A tyrosine on one of the helices of Pal, a peptidoglycan-associated lipoprotein from Verrucomicrobiota, was the only aromatic residue in the patch that this nanobody was designed to cover. Around it lay small hydrophobic side chains, a few polar ones and a pair of glutamates.

The target sequence, which may be one domain of the protein: MGEYALSDVDGLPADGDRSVVDPVYFAYDSSQVNPEEAGKVEKVAELLNKNKWQGVIVEGHTDERGSREYNLALGERRALAVRDYLISLGVDPSKIQTKSYGEEMPDNMGHDESAWRANRRAVFAMY

The starting nanobody: QVQLQESGGGLVQAGGSLRLSCAASGNTFSGGTMGWYRQAPGKEREFVAAIFESGSKRYADSVKGRFTISRDNAKNTVYLQMNSLKPEDTAVYYCASGFFEYWGQGTQVTVSS

Here is the predicted structure of the unmutated complex.
């Protein structure tokens, strides 16, 4: 079983539900949100209209290629790009936190394009 | 390619009402997320209202209770009903697709005291 199936898996915050909206995926070395992924961000904006959710943590991730320092920064840029779109949809900035894990929390441990694609992502933890 | 055209702007006294329309030509935005934005002179463009694919709606705090966004998918048209207008609502109003791929040309709304 992958450790990421549990809400309190080691190395990830236990303070949010990551199963509500699927991650935004990115192209290699890019922090640009593609139009085909925009609907996921729009869904988060819609959900934050409801009293059930207090906010969202946008968690940026990268694949393993490149330095750890570079990837920490790229993960942050990915999270910030998603945050910027949420704000443009009218979401209160105080309801949005960003965090970067760089390459340190892969969703797929493999070393091929299929694994790297799964890892280039921003994850929504709704709380 | 989608084109968006706003209409319905004009001059109105404070307390009055206007209904803006945004007609979409093209195919992909009936049923998708659409929004209204506004820009007053010397200010940055700001969010006013959005209607999501599900039909749910979001409003800026400054317009809640006064403005209503709606859509008619058969006409590919999104509306903004603006009631109880205030001078601070004066701006050019734009409609946009959800990811801002397409914007209208804007329609002027002027609210006099």
């Amino acid at each position: 079983m992958g450790e990421y199936a549990l809400s309190d898996v080691d190395g990830l915050p236990a303070d949010g539900d990551r199963s509500v909206v699927d991650p935004v995926y990115f192209a290699y070395d890019s922090s640009q949100v593609n139009p085909e992924e925009a609907g996921k961000v729009e869904k988060v904006a819609e959900l934050l209209n409801k009293n059930k959710w207090q906010g969202v943590i946008v968690e940026g991730h990268t694949d393993e290629r490149g330095s750890r320092e570079y990837n920490l920064a790229l993960g942050e840029r990915r999270a910030l790009a998603v945050r910027d779109y949420l704000i443009s949809l009218g979401v209160d900035p105080s309801k949005i936190q960003t965090k970067s894990y760089g390459e340190e929390m892969p969703d797929n441990m493999g070393h091929d394009e299929s694994a790297w694609r799964a890892n280039r992502r921003a994850v929504f933890a709704m709380y | 390619q989608v084109q968006l055209q706003e209409s319905g702007g004009g001059l109105v006294q404070a307390g009055g009402s206007l209904r803006l329309s945004c007609a979409a030509s093209g195919n992909t935005f009936s049923g998708g997320t659409m929004g209204w934005y506004r820009q007053a002179p010397g200010k940055e463009r700001e969010f006013v209202a959005a209607i999501f694919e599900s039909g749910s709606k979001r409003y800026a705090d400054s317009v809640k209770g006064r403005f209503t966004i709606s859509r008619d998918n058969a006409k590919n048209t999104v509306y903004l009903q603006m009631n109880s207008l205030k001078p601070e609502d004066t701006a050019v109003y734009y409609c946009a697709s959800g990811f801002f791929e397409y914007w209208g040309q804007g329609t002027q709304v002027t609210v006099s005291s």

Nothing here was measured: every structure and outcome is a prediction. Residues are numbered sequentially along each chain, not by an antibody scheme.

That tyrosine, Y85, met the nanobody's CDR3 at G98, F99 and F100. In CDR1, T33 hydrogen-bonded to the target's E42, while CDR2 covered the target's stretch from E42 to N49. From the framework, Y37 hydrogen-bonded to the backbone of Pal's S88, and F47 lay against its L89 and G90. Each variant was built on the working design, the best so far, and compared with it.

## Variant 1: R58L, G98L, F99Y

Together, R58L in CDR2 and G98L and F99Y in CDR3 were expected to reduce affinity sharply. No reliable pose emerged. Leucine cannot reproduce the hydrogen bonds R58 had made to the target's N49 and the backbone of A45 and G90, but the CDR3 mutations may have mattered as much.

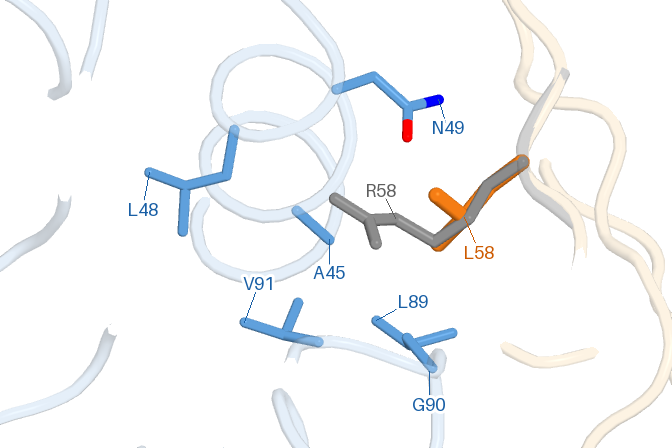
R58L overlaid on the earlier pose near Pal's A45, N49 and G90, with the old side chain gray, the new one orange and target residues blue. Only one of the repeated predictions is pictured each time, with dashes for its possible hydrogen bonds; the text goes by what most predictions agree on, which may be fewer bonds.

## Variant 2: R58N

R58N alone outperformed the starting design in silico. Asparagine gave up arginine's hydrogen bonds to the target's A45 and N49, but still packed against N49 and hydrogen-bonded to the backbone of L89 and G90. A short, neutral amide may suit this exposed backbone better than a long, flexible cation. Although the binder's F99 lost touch with Pal's N34 and P35, this became the working design.

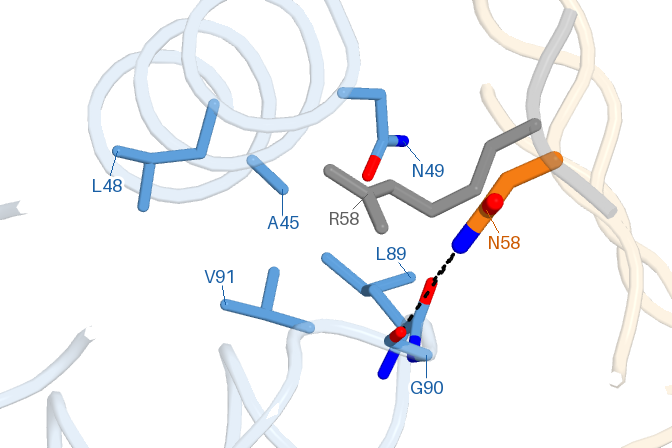
R58N beside the target's N49, L89 and G90.

## Variant 3: G32Y

With G32Y in CDR1, the nanobody was a poorer predicted binder. Neither glycine nor tyrosine made steady contact with Pal, and the neighboring T33 gained packing against the target's L89. The contacts did not explain the decline.

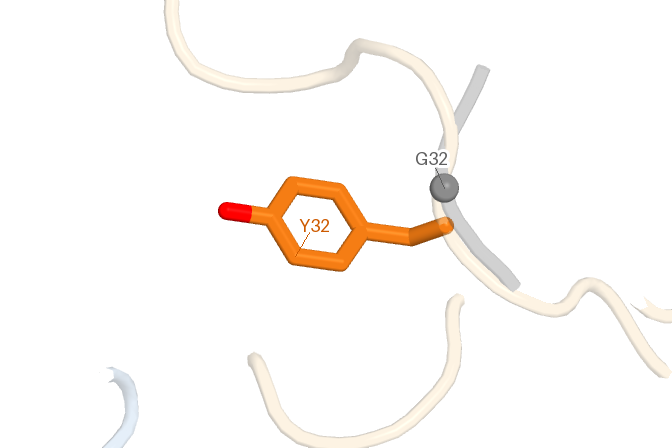
G32Y, with no target residue close enough to draw.

## Variant 4: T33A

T33A left predicted affinity about unchanged. Threonine's hydroxyl bond and packing with the target's E42 gave way to hydrogen bonds from alanine's backbone to E42 and Y85. The binder's E53 also gained a backbone bond to E42, but brought like charges close together. Gains and losses perhaps canceled, and threonine stayed.

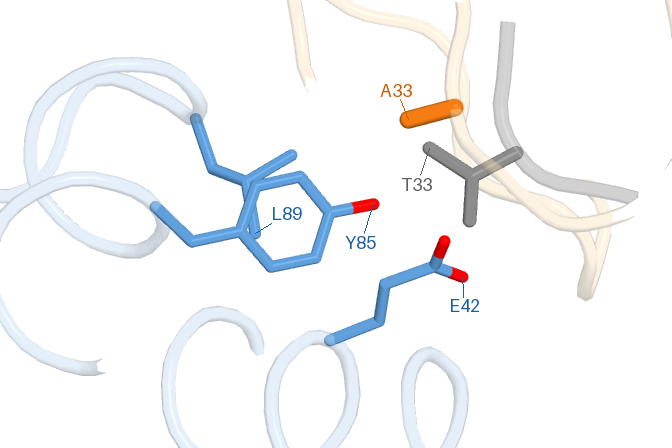
T33A near the target's E42, Y85 and L89.

## Variant 5: S56N, N58D, F100M

Combining S56N and N58D in CDR2 with F100M in CDR3 made binding far less likely, by the model. The complex could not be placed with confidence. Aspartate lacks the amide hydrogens that N58 probably donated to Pal's backbone, and adds negative charge facing an acidic patch, though its share of the loss was unknown.

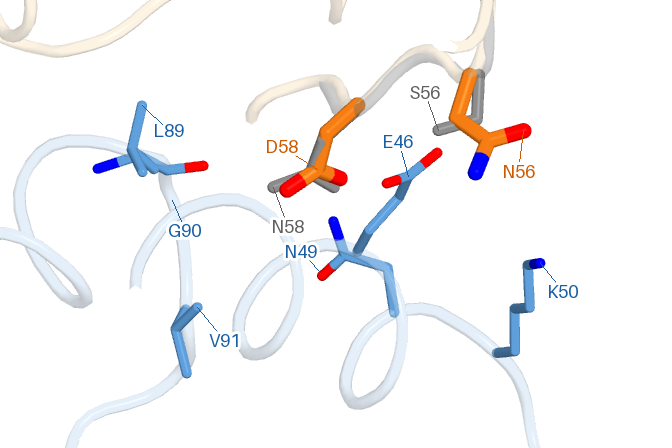
N58D and S56N overlaid on the earlier pose, near the target's E46, N49, L89 and G90.

## Variant 6: G32Y, T33A, E53R

The trio of G32Y, T33A and the CDR2 mutation E53R underperformed in silico. Previously without steady contact, position 53 now formed a salt bridge with the target's E42 and hydrogen-bonded to the backbone of P35. Y32 reached Pal's V33, P35 and Y85, while A33 again substituted backbone bonds for threonine's contacts. These attractive additions did not account for the result: more contacts need not make a better design.

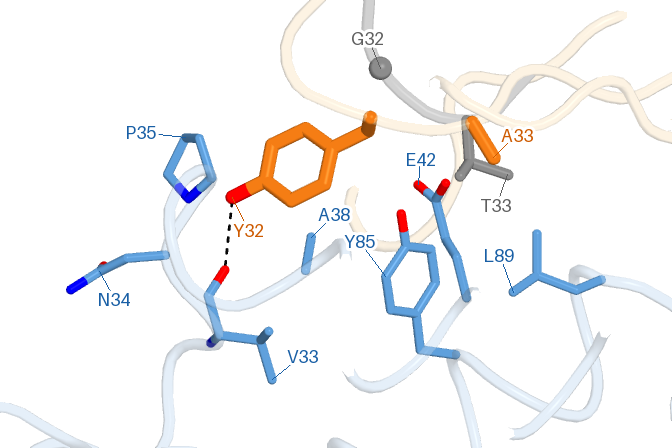
T33A and G32Y near the target's V33, P35, E42 and Y85, with the old binder overlaid on the new pose.

## Variant 7: T33Y

T33Y produced a much poorer predicted binder. Tyrosine packed against the target's E42 and L89 and bonded to L89's backbone, but the hydrogen bond to E42 disappeared. In CDR2, N58 lost its own bond to L89, and S56 its packing on E46. The large ring seemed to unsettle its neighbors.

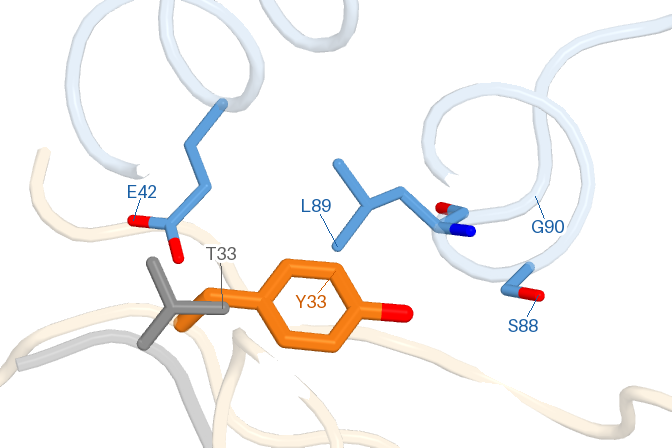
T33Y beside the target's E42 and L89.

## Variant 8: F52I, S54N, E101F

A steep drop in affinity was expected from F52I and S54N in CDR2 plus E101F in CDR3. The original residues had met the target at A45 and E46 (F52), E46 (S54) and P35 (E101). With no dependable pose to inspect, losing F52's flat ring or S54's hydroxyl remained only plausible causes.

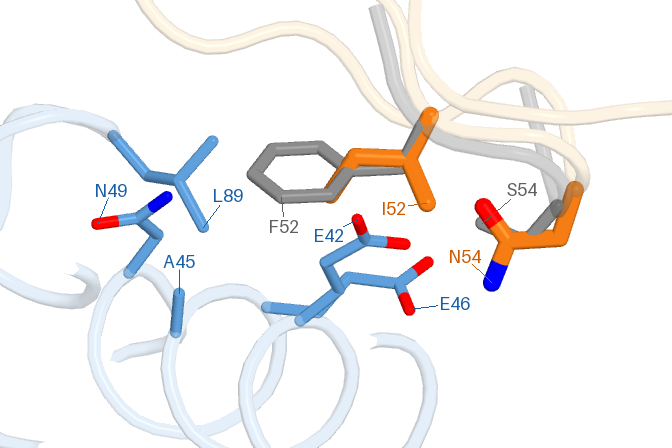
F52I and S54N overlaid on the earlier pose, near the target's E42, A45 and E46.

## Variant 9: T33R

By the model, T33R was much less likely to bind. Replacing the threonine next to the target's E42 with arginine might suggest a salt bridge, yet no convincing complex formed. As with tyrosine, the side chain was probably too large for this position.

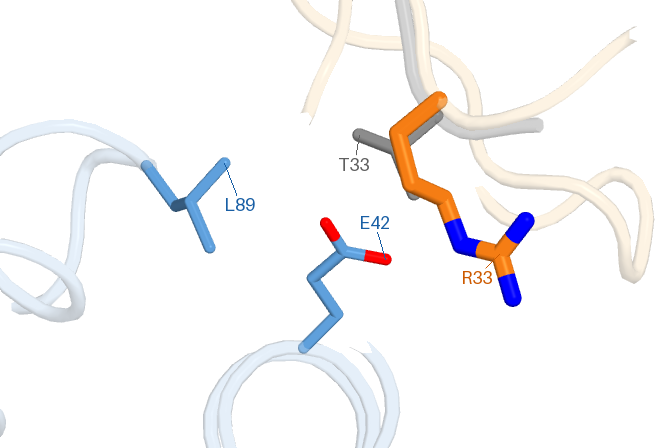
T33R overlaid on the earlier pose, beside the target's E42 and L89.

## Variant 10: F52N, S56N, F99I

F52N, S56N and F99I together underperformed badly in silico. The binding pose became uncertain. Two aromatic rings went at once: F52 from the target's A45 and E46, and F99 from V33, A38 and Y85. Lost hydrophobic cover was a reasonable explanation, but no mutation could be singled out.

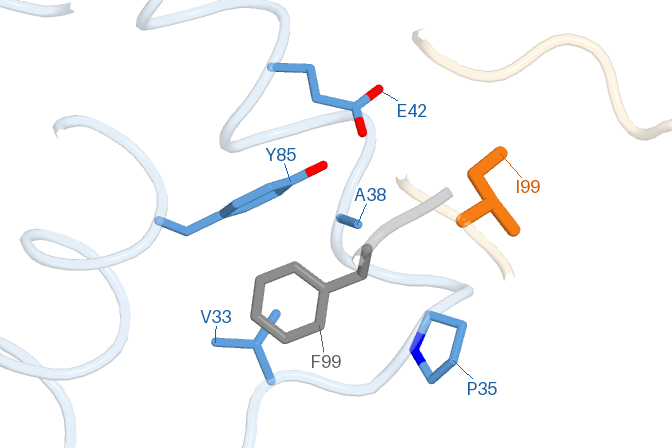
F99I overlaid on the earlier pose, among the target's V33, A38 and Y85.

## Variant 11: S54K, N58Y, F99M

The variant carrying S54K, N58Y and F99M was a far poorer predicted binder. It had no trustworthy pose. Lysine might have paired with the target's E46, serine's former partner, but any benefit was hidden in a set that also removed N58's amide and F99's ring.

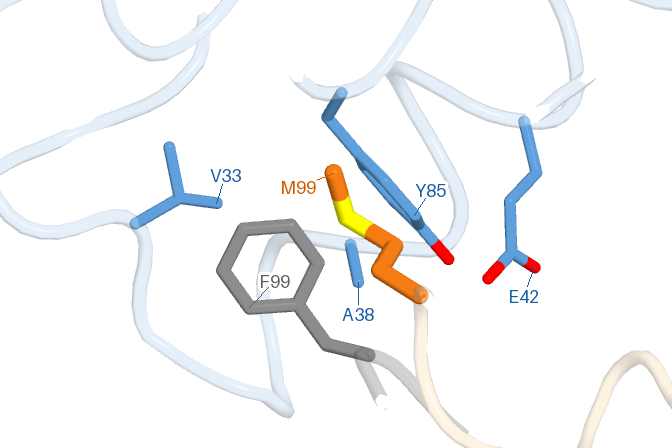
F99M overlaid on the earlier pose, near the target's V33, A38 and Y85.

## Variant 12: S56N

On its own, S56N was expected to reduce affinity. Asparagine kept the hydrogen bond to the target's E46 but lost serine's packing against it, suggesting that the smaller residue fitted more snugly. The decline was milder than in variants 5 and 10, so their other mutations probably contributed.

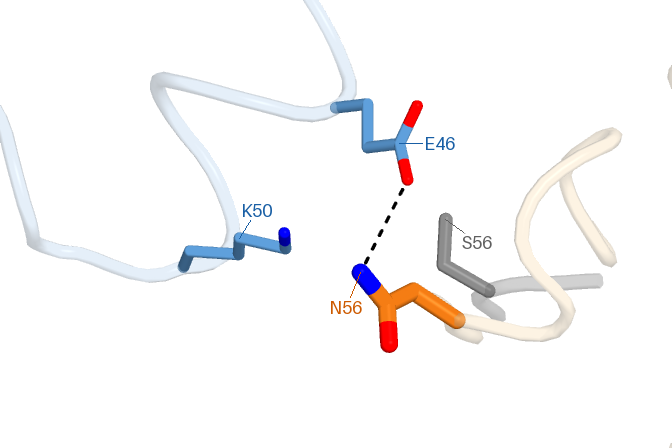
S56N near the target's E46 and K50.

## Variant 13: G98Y

G98Y in CDR3 made binding much less likely, by the model. Glycine had only grazed the target's E42 and Y85, whereas tyrosine packed against Y85 and S88. Meanwhile, F52 lost contact with Pal's A45, S56 its hydrogen bond to E46, and N58 its bond to G90. The bulky ring may have levered CDR2 out of position.

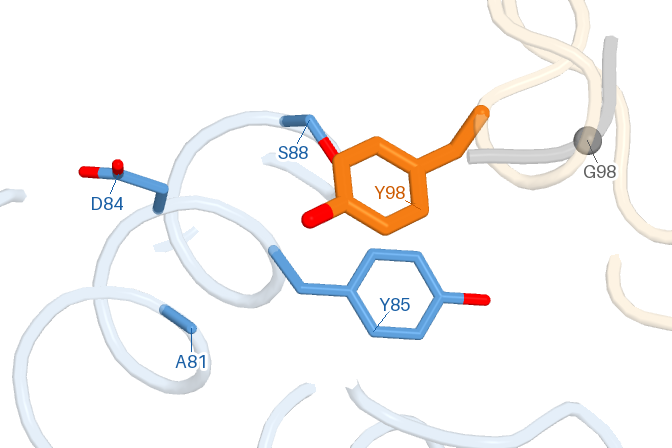
G98Y near the target's Y85 and S88, with the old binder overlaid on the new pose.

## Variant 14: T33I, F99W, F100W

In silico, T33I with F99W and F100W underperformed the working design. Both tryptophans kept the phenylalanines' packing partners, and W99 added backbone hydrogen bonds to the target's E42 and Y85. Isoleucine still touched E42 but had no hydroxyl to bond with it. Either that loss or the larger rings could have been responsible.

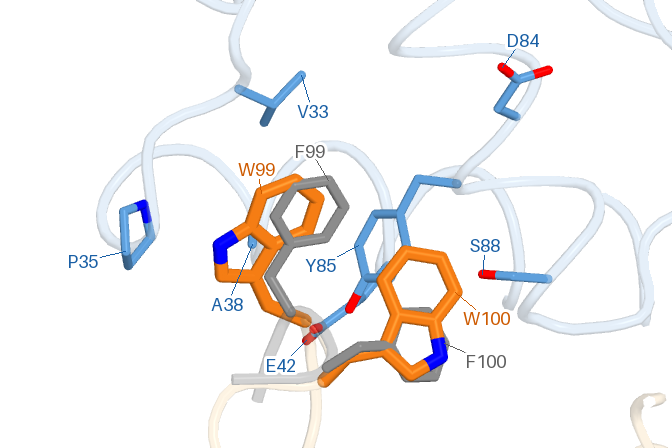
F99W and F100W against the target's V33, A38, Y85 and S88.

## Variant 15: G32Y, E53K, G98P

G32Y, E53K and G98P, one mutation in each CDR, were expected to enhance affinity greatly. Proline packed against the target's Y85, which glycine had only brushed, and F99 regained Pal's N34 and P35. K53 made only glancing contact with the target's E42, and Y32 had no steady partner. T33 stopped packing on E42, and F100 on S88.

Proline may have stiffened CDR3 while giving Y85 a compact surface to rest on, and lysine removed a negative charge near E42. Neither was tested alone, and G32Y alone had been unfavorable, so the credit belonged to the combination. All three entered the working design.

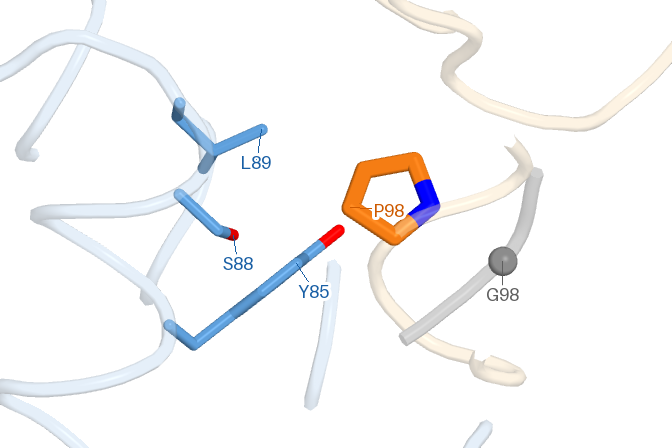
G98P near the target's Y85, S88 and L89, with the old binder overlaid on the new pose.

## Variant 16: F100L

F100L gave a poorer predicted binder. In the updated working design, F100 rested against the target's P35, whereas leucine found no steady contact. Aromatic rings pack well against proline, and the shorter side chain apparently could not reach it.

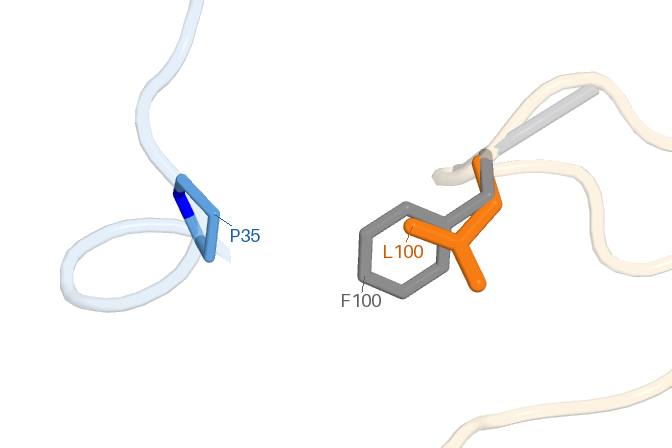
F100L and the target's P35.

## Variant 17: A50P, F52L, F99Y

With A50P and F52L in CDR2 and F99Y in CDR3, the model judged binding far less likely. No pose was well supported. The binder's A50 had only skimmed Pal's L89, but proline could have distorted the backbone leading to F52, whose ring spanned the target's E42, A45, E46 and L89. Replacing that ring or adding a hydroxyl to F99 could also have hurt.

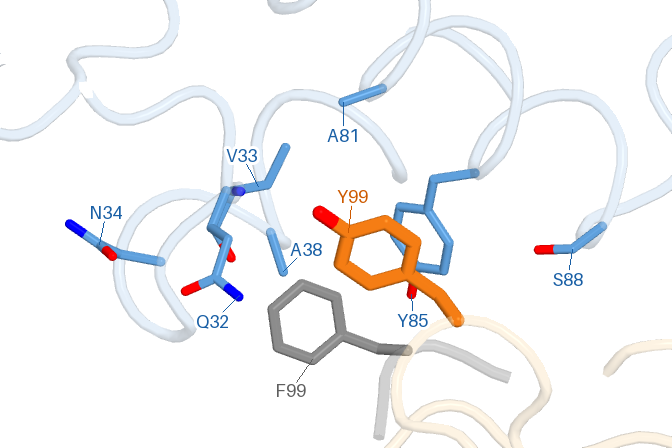
F99Y overlaid on the earlier pose, among the target's V33, N34, A38 and Y85.

## Variant 18: T33A

Made in the updated working design, T33A underperformed in silico. Alanine packed against the target's E42 and bonded to it through the backbone, replacing threonine's side-chain bond. However, F52 lost its packing on E42, and S56 its hydrogen bond to Pal's E46. The same mutation had been neutral in variant 4, so its effect evidently depended on the surrounding residues.

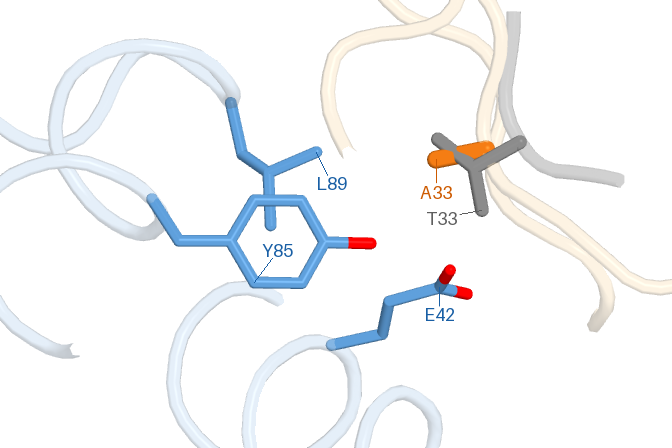
T33A in the updated design, near the target's E42, Y85 and L89.

## Variant 19: S56G, N58D, F99K

S56G, N58D and F99K were together expected to reduce affinity severely. The pose could not be settled. The set removed a hydroxyl bonded to the target's E46, replaced the amide bonded to N49 and L89, and put a charge into the largely nonpolar patch beside Y85. Any of these could have contributed.

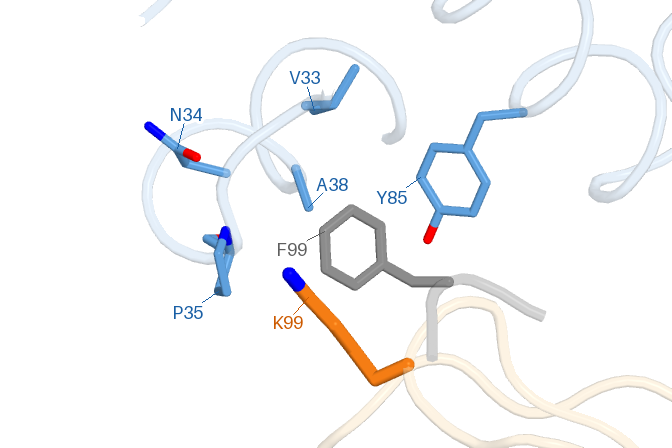
F99K overlaid on the earlier pose, among the target's V33, P35, A38 and Y85.

## What this target wants

Variant 15 was the best design overall, carrying G32Y, E53K, R58N and G98P. It was a far better predicted binder than the starting nanobody, with a confidently modeled interface.

The final sequence: QVQLQESGGGLVQAGGSLRLSCAASGNTFSGYTMGWYRQAPGKEREFVAAIFKSGSKNYADSVKGRFTISRDNAKNTVYLQMNSLKPEDTAVYYCASPFFEYWGQGTQVTVSS

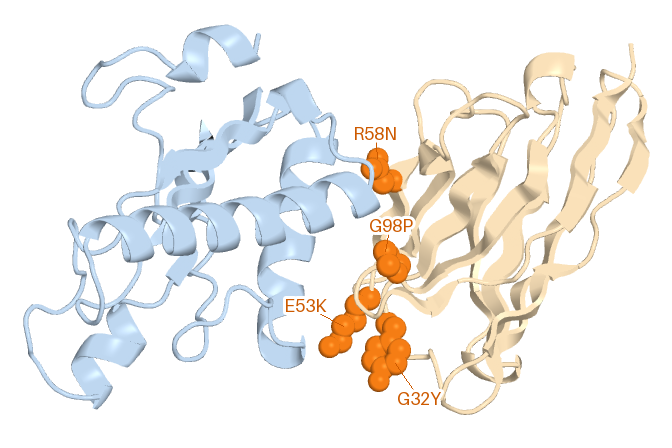
The final complex, with Pal pale blue, the nanobody pale orange and side chains that differ from the start as orange spheres.

The predictions favored compact, nonpolar cover around the target's Y85: P98 against its ring, F99 across the neighboring V33, N34, P35 and A38, and an aromatic F100 on P35. The binder's F52 supplied another ring over Pal's E42, A45, E46 and L89. Every variant replacing F52 or F99 fared worse, though always with other mutations present. Framework residues Y37 and F47 covered the target's S88 to G90 and were never varied.

For the target's glutamates, the predictions favored small hydroxyl residues, with T33 bonding to E42, and S54 and S56 to E46. At binder position 58, they favored a neutral asparagine facing Pal's N49 and the backbone of L89. Y32, K53 and P98 were supported only as a set.

The predictions argued against large side chains at binder position 33, tyrosine at 98, asparagine at 56 and leucine at 100. Above all, they discouraged gaining a local contact at the expense of CDR2's existing fit.